Nanobody mutants against OLC1v1015554C1

The target was OLC1v1015554C1 from Oldenlandia corymbosa var. corymbosa.

Target sequence: MKMAMPKFEISFASSAQSVWMLILTLYFLAAGNGSMAVTMDAYLVFIDQPNGQEIMPFAVQILSSVLDSPTAAVKAIEYVQTFTGPGFSAVLTRDQASQLQSQPGVLSVEKTKKFSLD

Starting nanobody, numbered sequentially rather than by an antibody scheme: QVQLQESGGGLVQAGGSLRLTCALSERVSGYYMLGWFRQPPGKEREFVASLILSNGFTHYTDSVKGRFTISRDNAENTLYLQMNSLKTEDTAVYYCAALRLSDSRTGPYEDYWGQGTQVTVSS

The predicted pose of the binder on its target:
């Protein structure tokens, strides 16, 4: 389809509709081309675990500032772990993972290879 | 089994205040998050406010920040929601909930929900 033809000056009523349709099409093309795909990946988040506190409540606290709610935070968490240091795995968008990097108590955020096995 | 019971709802004019109370039938451990949710007419239930018991952190949905305050008393079996500067869009059935947060057995946790209390804000 070649609706982006610059010579869509057919009639005033059709031209107004054509401009409207062209604007809508450019909007959809820009949204499809320039927008980030909403993809979710698993991220391993290492934390500076507060003394005497379990990982899960701290993970929910951290994720609640990045997600819409604490219930979204709980749903996003896949597991908690201590094998390579205190942390948790969460399913997040790239933007959410990026915001998480600046949260107090977060040491690092790393995309896991487990994502490619799904 | 923990039972939760809301009270304090009612009809109030816009700009007014209400204080919701949630009585828990027994003390919950410090591994719980207590929260308030609401269901506006014809809409899905949505998050309002939460309090993580282990560290005292609170979180609010953007639309209620600065107007609503979640707290609990020294008895630890009662959760409150102080609602100030009420707006008509705050009209909903309000629910309290207890969500278990624990490292051990990161498997399923038990959520407990109250029956709900109606809050109606008229203009």
């Amino acid at each position: 389809m070649k609706m982006a033809m610059p010579k869509f000056e057919i009639s005033f009523a059709s031209s107004a509709q054509s401009v409207w349709m062209l604007i809508l099409t450019l909007y959809f093309l820009a949204a499809g081309n320039g927008s980030m795909a909403v993809t979710m990946d698993a991220y391993l988040v290492f934390i500076d675990q507060p003394n005497g506190q379990e990982i899960m409540p701290f993970a929910v606290q951290i994720l609640s500032s990045v997600l819409d709610s604490p219930t979204a935070a709980v749903k996003a968490i896949e597991y908690v772990q201590t094998f390579t240091g205190p942390g948790f795995s969460a399913v997040l968008t790239r933007d959410q993972a990026s915001q998480l990097q600046s949260q107090p108590g977060v040491l690092s955020v790393e995309k896991t290879k487990k994502f490619s096995l799904d | 089994q923990v039972q939760l019971q809301e009270s304090g709802g009612g009809l109030v004019q816009a700009g007014g205040s209400l204080r919701l109370t949630c009585a828990l039938s027994e003390r919950v451990s410090g591994y719980y998050m207590l929260g308030w949710f609401r269901q506006p007419p014809g809409k899905e239930r949505e998050f309002v406010a939460s309090l993580i018991l282990s560290n005292g952190f609170t979180h609010y949905t953007d639309s209620v920040k600065g107007r609503f305050t979640i707290s609990r008393d020294n008895a630890e079996n009662t959760l409150y929601l102080q609602m100030n500067s009420l707006k008509t869009e705050d009209t909903a059935v309000y629910y309290c909930a207890a969500l278990r947060l624990s490292d051990s057995r990161t498997g399923p946790y038990e959520d407990y929900w109250g029956q709900g209390t109606q809050v109606t804000v008229s203009s």

All structures and changes in binding were predicted by a computational model that scored interfaces, and none was measured.

Mutant 1. The CDR3 swap p.Asp103Val was inferior to the starting design by the score. Binder Asp103 had hydrogen-bonded to the backbone of target Ile55 and Met56 and, through its own backbone, to target Glu54. It also lay against target Glu54, Ile55 and Val80. Valine removed a negative charge near Glu54, but its side chain cannot form hydrogen bonds, and the mutant could not be placed reliably. The bonds probably mattered more than the repulsion. The starting design remained the incumbent.

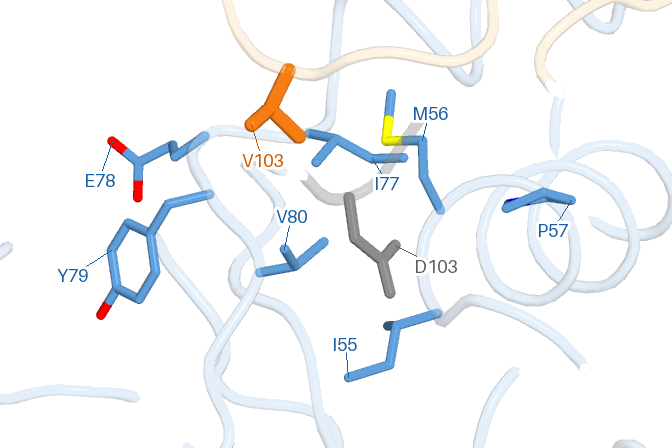
The p.Asp103Val swap overlaid on the earlier pose, with the old side chain gray, the new one orange and target residues, including Ile55, Met56 and Val80, blue. Only one of the repeated predictions is pictured each time, with dashes for its possible hydrogen bonds; the text goes by what most predictions agree on, which may be fewer bonds.

Mutant 2. With p.Leu99Ile, also in CDR3, the design was superior by the score. Leucine had rested against target Val74, whereas isoleucine only grazed target Thr71, and binder Ser102 lost its hydrogen bond to target Glu54. The contacts therefore did not explain the gain. Isoleucine branches closer to the backbone and may have suited the loop's shape. This mutant became the incumbent.

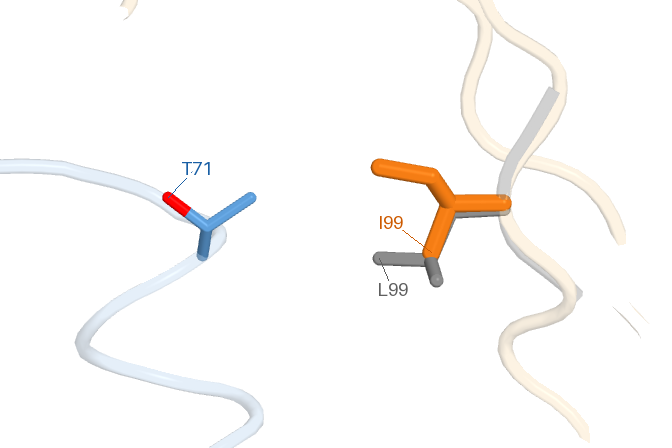
The p.Leu99Ile swap beside target Thr71, with the old binder overlaid on the new pose.

Mutant 3. The pair p.Ser54Gly + p.Ser102His was far inferior by the score. In the incumbent, CDR2 Ser54 had brushed target Pro57, and CDR3 Ser102 had brushed target Glu54 and Met56. No dependable pose emerged for the mutant. Glycine could have loosened one loop, or histidine could have crowded the other, but their effects could not be separated here. Both swaps were dropped.

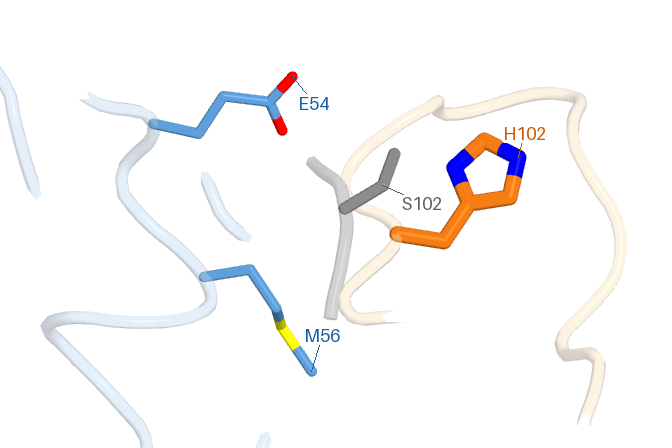
The p.Ser102His swap near target Glu54 and Met56, overlaid on the earlier pose.

Mutant 4. By the score, p.Ile52Trp + p.Asp103Tyr was much inferior to the incumbent. Binder Ile52, in CDR2, had sat against target Gln61, while binder Asp103 had bonded to the backbone of target Ile55 and Met56. With large aromatic rings at both positions, the model found no convincing complex. Crowding and the loss of the aspartate's bonds were both plausible causes, and neither swap was kept.

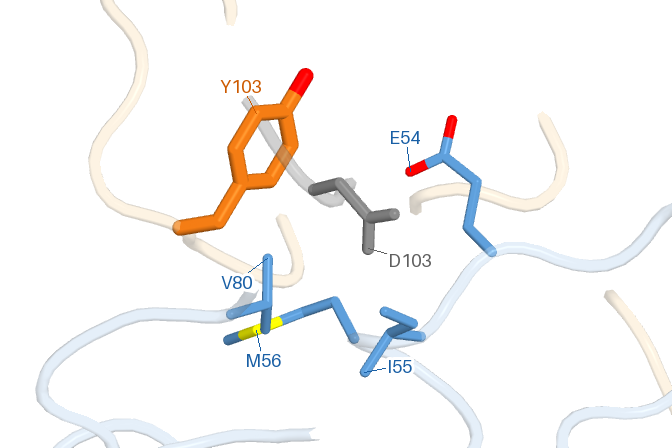
The p.Asp103Tyr swap among target Glu54, Ile55, Met56 and Val80, overlaid on the earlier pose.

Mutant 5. On its own, p.Ile52Val was also far inferior by the score. Valine keeps the branching of binder Ile52 and lacks just one methyl group, yet the pose became uncertain. This suggested that the full length of isoleucine was needed to fill the space beside the helix bearing target Gln61. The incumbent stood.

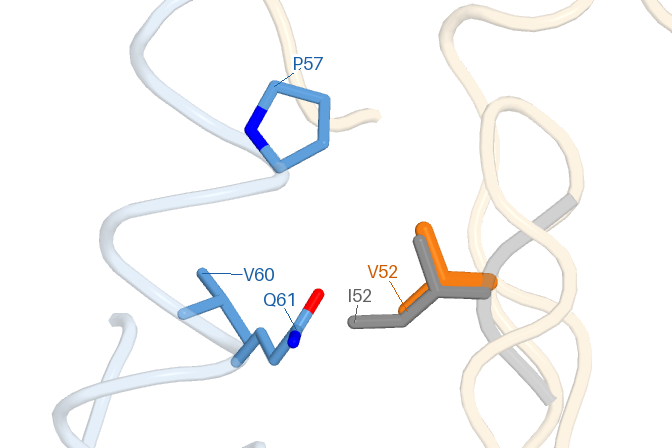
The p.Ile52Val swap facing target Pro57, Val60 and Gln61.

Mutant 6. The CDR3 swap p.Pro108Lys proved inferior by the score. Neither proline nor lysine made lasting contact with the target, so the interface offered no direct explanation. Proline restricts the backbone and may have helped hold the loop in a useful shape. Binder Pro108 was retained.

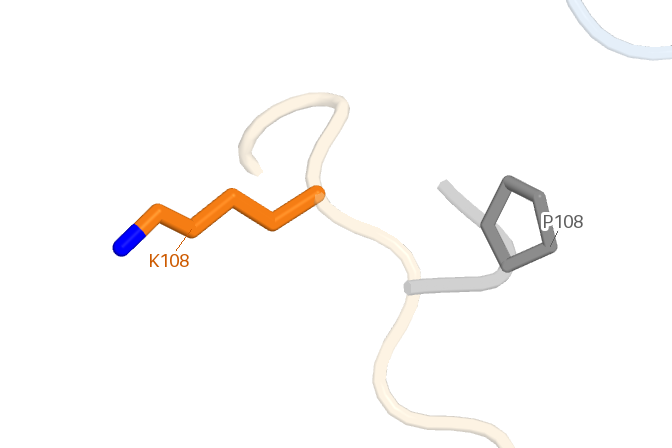
The p.Pro108Lys swap, with the old binder overlaid on the new pose and no target residue near enough to draw.

Mutant 7. Combining p.Phe57Ile + p.Leu101Phe gave a design greatly inferior by the score. CDR2 Phe57 had leaned on target Gln61, and CDR3 Leu101 had covered target Pro57 and Val60. Both positions stayed hydrophobic, but one lost a flat ring and the other gained one, and the mutant had no trustworthy pose. Shape seemed to matter along this helix, although neither swap could be blamed individually. The incumbent was unchanged.

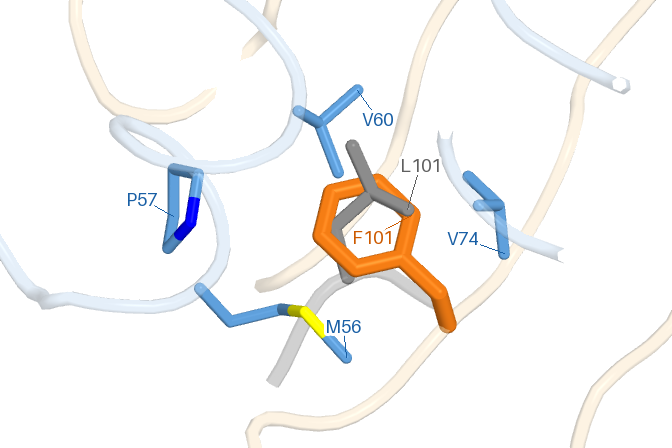
The p.Leu101Phe swap with target Met56, Pro57, Val60 and Val74.

Mutant 8. The swap p.Asp103Ser was inferior by the score. The hydrogen bonds from binder Asp103 to target Glu54, Ile55 and Met56 disappeared, the pose shifted, and serine made only glancing contact with target Met56 and Val80. A carboxylate is well suited to accepting bonds from backbone amides near the start of a helix, and a short hydroxyl side chain apparently could not stand in for it. As with valine, removing the charge near target Glu54 brought no net benefit, so Asp103 stayed.

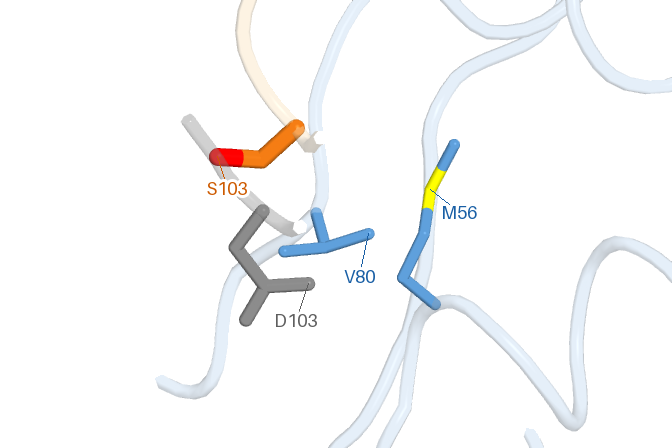
The p.Asp103Ser swap near target Met56 and Val80, with the old binder overlaid on the new pose.

Mutant 9. In CDR2, p.Ser54Leu was far inferior by the score. Binder Ser54 had only skimmed target Pro57, and with leucine the complex could not be modelled with confidence. The light contact evidently did not mean that a larger hydrophobic group would fit. Leucine may have crowded the target or disturbed the CDR2 turn, and it was discarded.

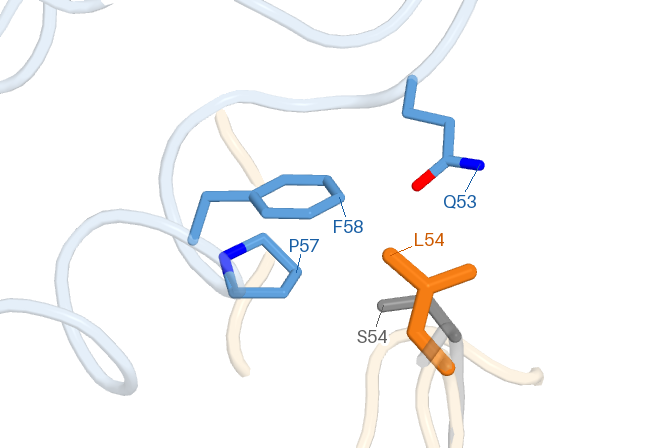
The p.Ser54Leu swap near target Gln53, Pro57 and Phe58.

Mutant 10. The pair p.Tyr31Asn + p.Thr106Val came out superior by the score. In CDR1, tyrosine had lain against target Glu54, and asparagine formed a hydrogen bond to it instead. A neutral amide can donate to a carboxylate without adding repulsion. CDR3 position 106 had no persistent target contact as either threonine or valine. The new bond was the visible change, but neither swap was tested alone, so the credit stayed with the pair. Both entered the incumbent.

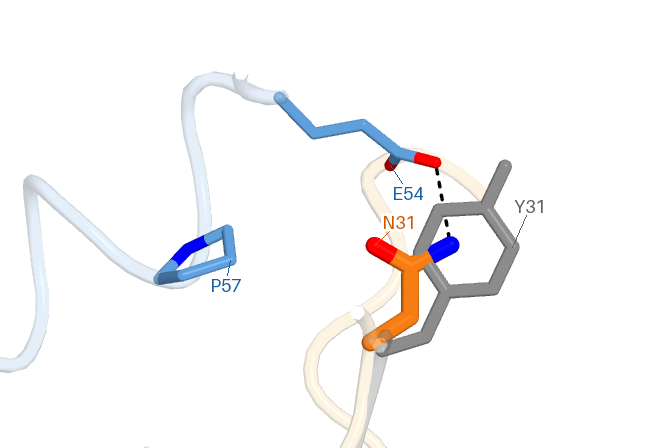
The p.Tyr31Asn swap beside target Glu54 and Pro57.

Mutant 11. Tried alone, p.Ser102His was inferior by the score. Like the serine of the binder before it, histidine made only marginal contact with target Glu54 and Met56, so the contacts did not account for the decline. The ring added bulk without finding a partner. The loss was smaller than in mutant 3, which hinted that p.Ser54Gly had contributed there, although the incumbent had since changed. Ser102 was kept.

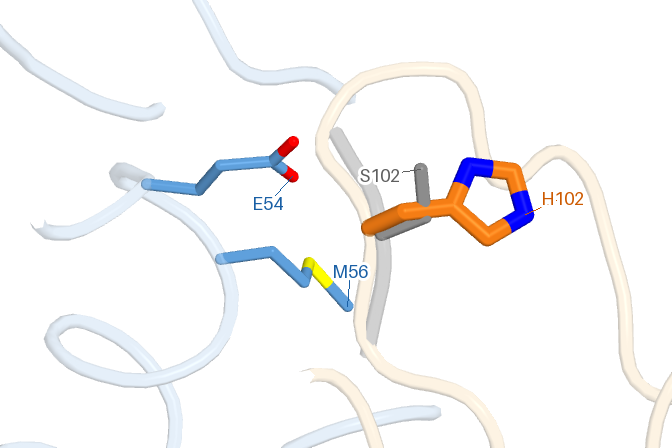
The p.Ser102His swap beside target Glu54 and Met56.

Mutant 12. By the score, the CDR2 swap p.Asn55Ile was superior. Binder Asn55 had hydrogen-bonded to target Gln61. Isoleucine gave up that bond and settled against target Pro57, Phe58 and Gln61, while binder Ile52 gained contact with target Val60. Proline and phenylalanine make this part of the helix largely nonpolar, and covering them was probably worth more than a polar bond that competed with water. The swap was carried forward.

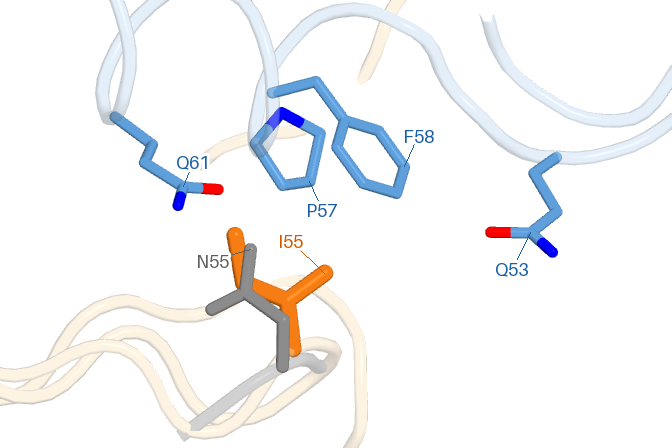
The p.Asn55Ile swap with target Gln53, Pro57, Phe58 and Gln61.

Mutant 13. Also in CDR2, p.His59Asn was superior to the incumbent by the score. Histidine had pressed against target Ser64 and Pro70, whereas the smaller asparagine merely brushed Ser64. Elsewhere, binder Met33 gained contact with target Val60, and binder Phe57 with target Ser64. Removing the ring may have let these hydrophobic neighbours sit more closely on the helix. This mutant became the incumbent.

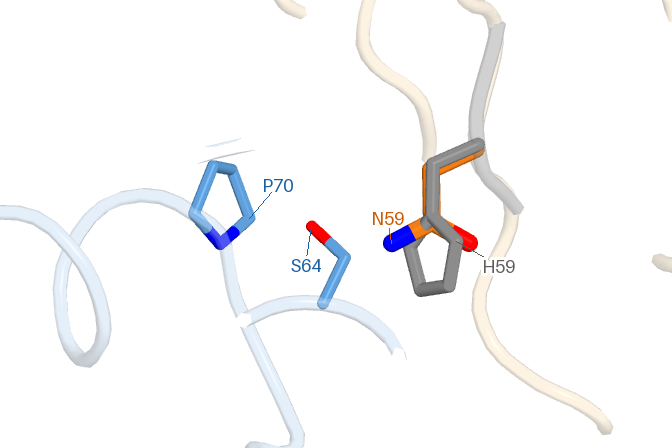
The p.His59Asn swap near target Ser64 and Pro70.

Mutant 14. The swap p.Phe57Pro was far inferior by the score. Binder Phe57 had spanned target Gln61 and Ser64, but proline reached only Gln61, and binder Ile52 lost contact with target Val60. There were gains too: binder Asn31 hydrogen-bonded to target Glu54 and met target Pro57, and binder Asn59 bonded to target Gln61. These apparently could not offset the loss of the broad aromatic face, and proline may also have distorted CDR2. Phe57 was retained.

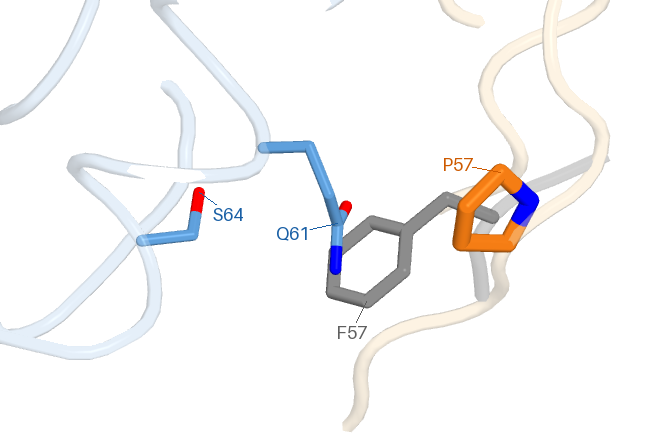
The p.Phe57Pro swap facing target Gln61 and Ser64.

Mutant 15. Together, p.Asn31Asp + p.Ser54Gly were much inferior by the score. Binder Asn31 had only a faint contact with target Glu54 in the incumbent, and aspartate placed a like charge beside that glutamate. Glycine lost the light touch that binder Ser54 had on target Pro57, and binder Met33 lost contact with target Val60. Repulsion and a looser CDR2 were both reasonable explanations, but neither was isolated. The pair was dropped.

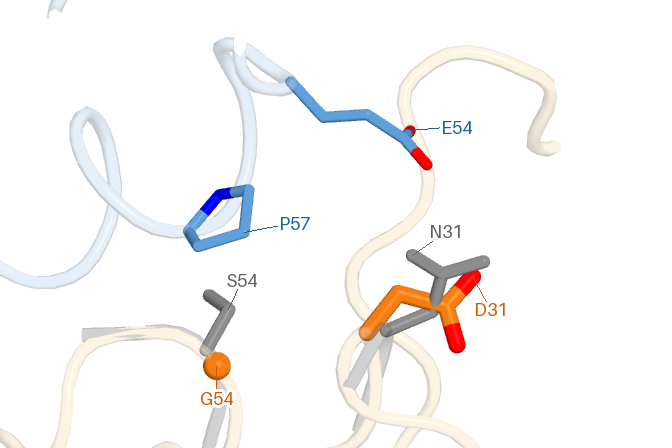
The p.Asn31Asp + p.Ser54Gly swaps with target Glu54 and Pro57.

Mutant 16. The swap p.Ile52Leu was far inferior by the score. Binder Ile52 by then nestled against target Pro57, Val60 and Gln61, and its isomer yielded no reliable pose. Valine had kept the branching but not the size, and leucine kept the size but not the branching. The site seemed to need both, and the incumbent stood.

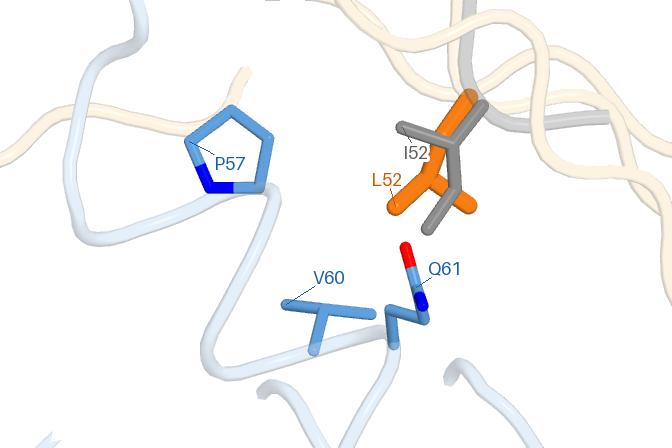
The p.Ile52Leu swap facing target Pro57, Val60 and Gln61.

Mutant 17. With p.Ser102Tyr, the design was greatly inferior by the score. Binder Ser102 had grazed target Glu54 and Met56, and tyrosine grazed only Met56. So small a contact change did not explain so large a loss. Taken with histidine, it suggested that this CDR3 position tolerated rings poorly, and serine was kept.

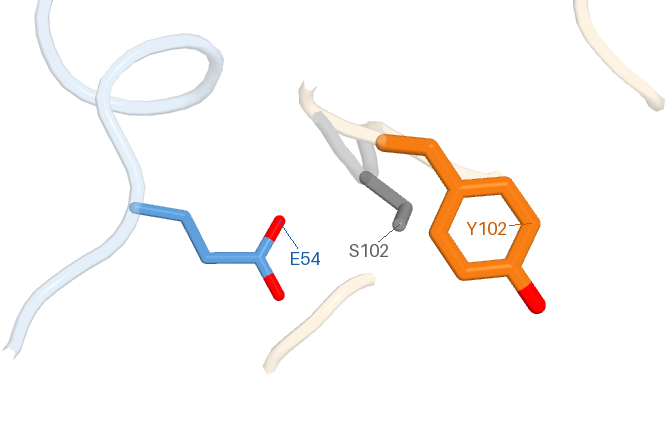
The p.Ser102Tyr swap near target Glu54, with the old binder overlaid on the new pose.

The best design overall was mutant 13, which carried p.Tyr31Asn + p.Asn55Ile + p.His59Asn + p.Leu99Ile + p.Thr106Val. It was far superior to the starting design by the score, and its interface was predicted with confidence.

Final nanobody sequence: QVQLQESGGGLVQAGGSLRLTCALSERVSGNYMLGWFRQPPGKEREFVASLILSIGFTNYTDSVKGRFTISRDNAENTLYLQMNSLKTEDTAVYYCAAIRLSDSRVGPYEDYWGQGTQVTVSS

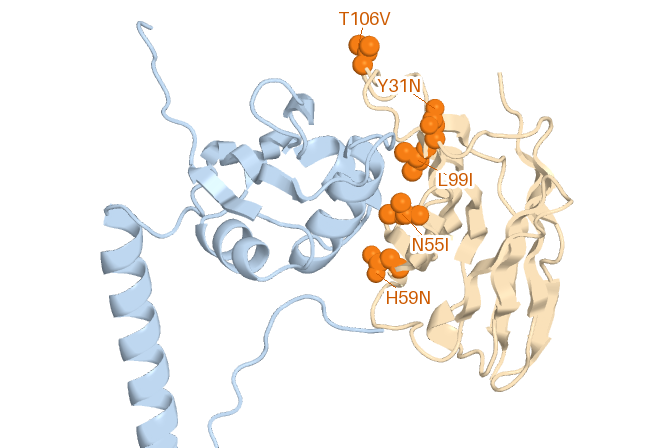
The whole final complex, with the target pale blue, the binder pale orange and side chains that differ from the start shown as orange spheres.

The predictions favored a binder that covered the target helix around Pro57, Phe58, Val60, Gln61 and Ser64 with closely fitted hydrophobic side chains. On the binder, that meant isoleucine specifically at 52, isoleucine over asparagine at 55 and an aromatic face at 57, alongside Leu101 and Met33. Binder Met33 also reached target Pro70, and framework Phe37 and Phe47 covered target Ser69, Pro70 and Thr71, though these binder residues were never varied. The main polar anchor was binder Asp103, whose bonds to the backbone of target Ile55 and Met56 appeared to outweigh its nearness to target Glu54.

Around this core, the predictions favored small polar residues in the binder: serine at 54 and 102, asparagine at 59, and asparagine at 31, the last supported only together with Val106. Binder Ile99 and Pro108 were preferred for reasons the contacts did not reveal. They argued against replacing binder Asp103, reshaping Ile52 even conservatively, putting proline at 57 or adding bulk at 54 or 102. Less certainly, because they were tested only in pairs, they also argued against glycine at 54, phenylalanine at 101 and an acid at 31 beside target Glu54.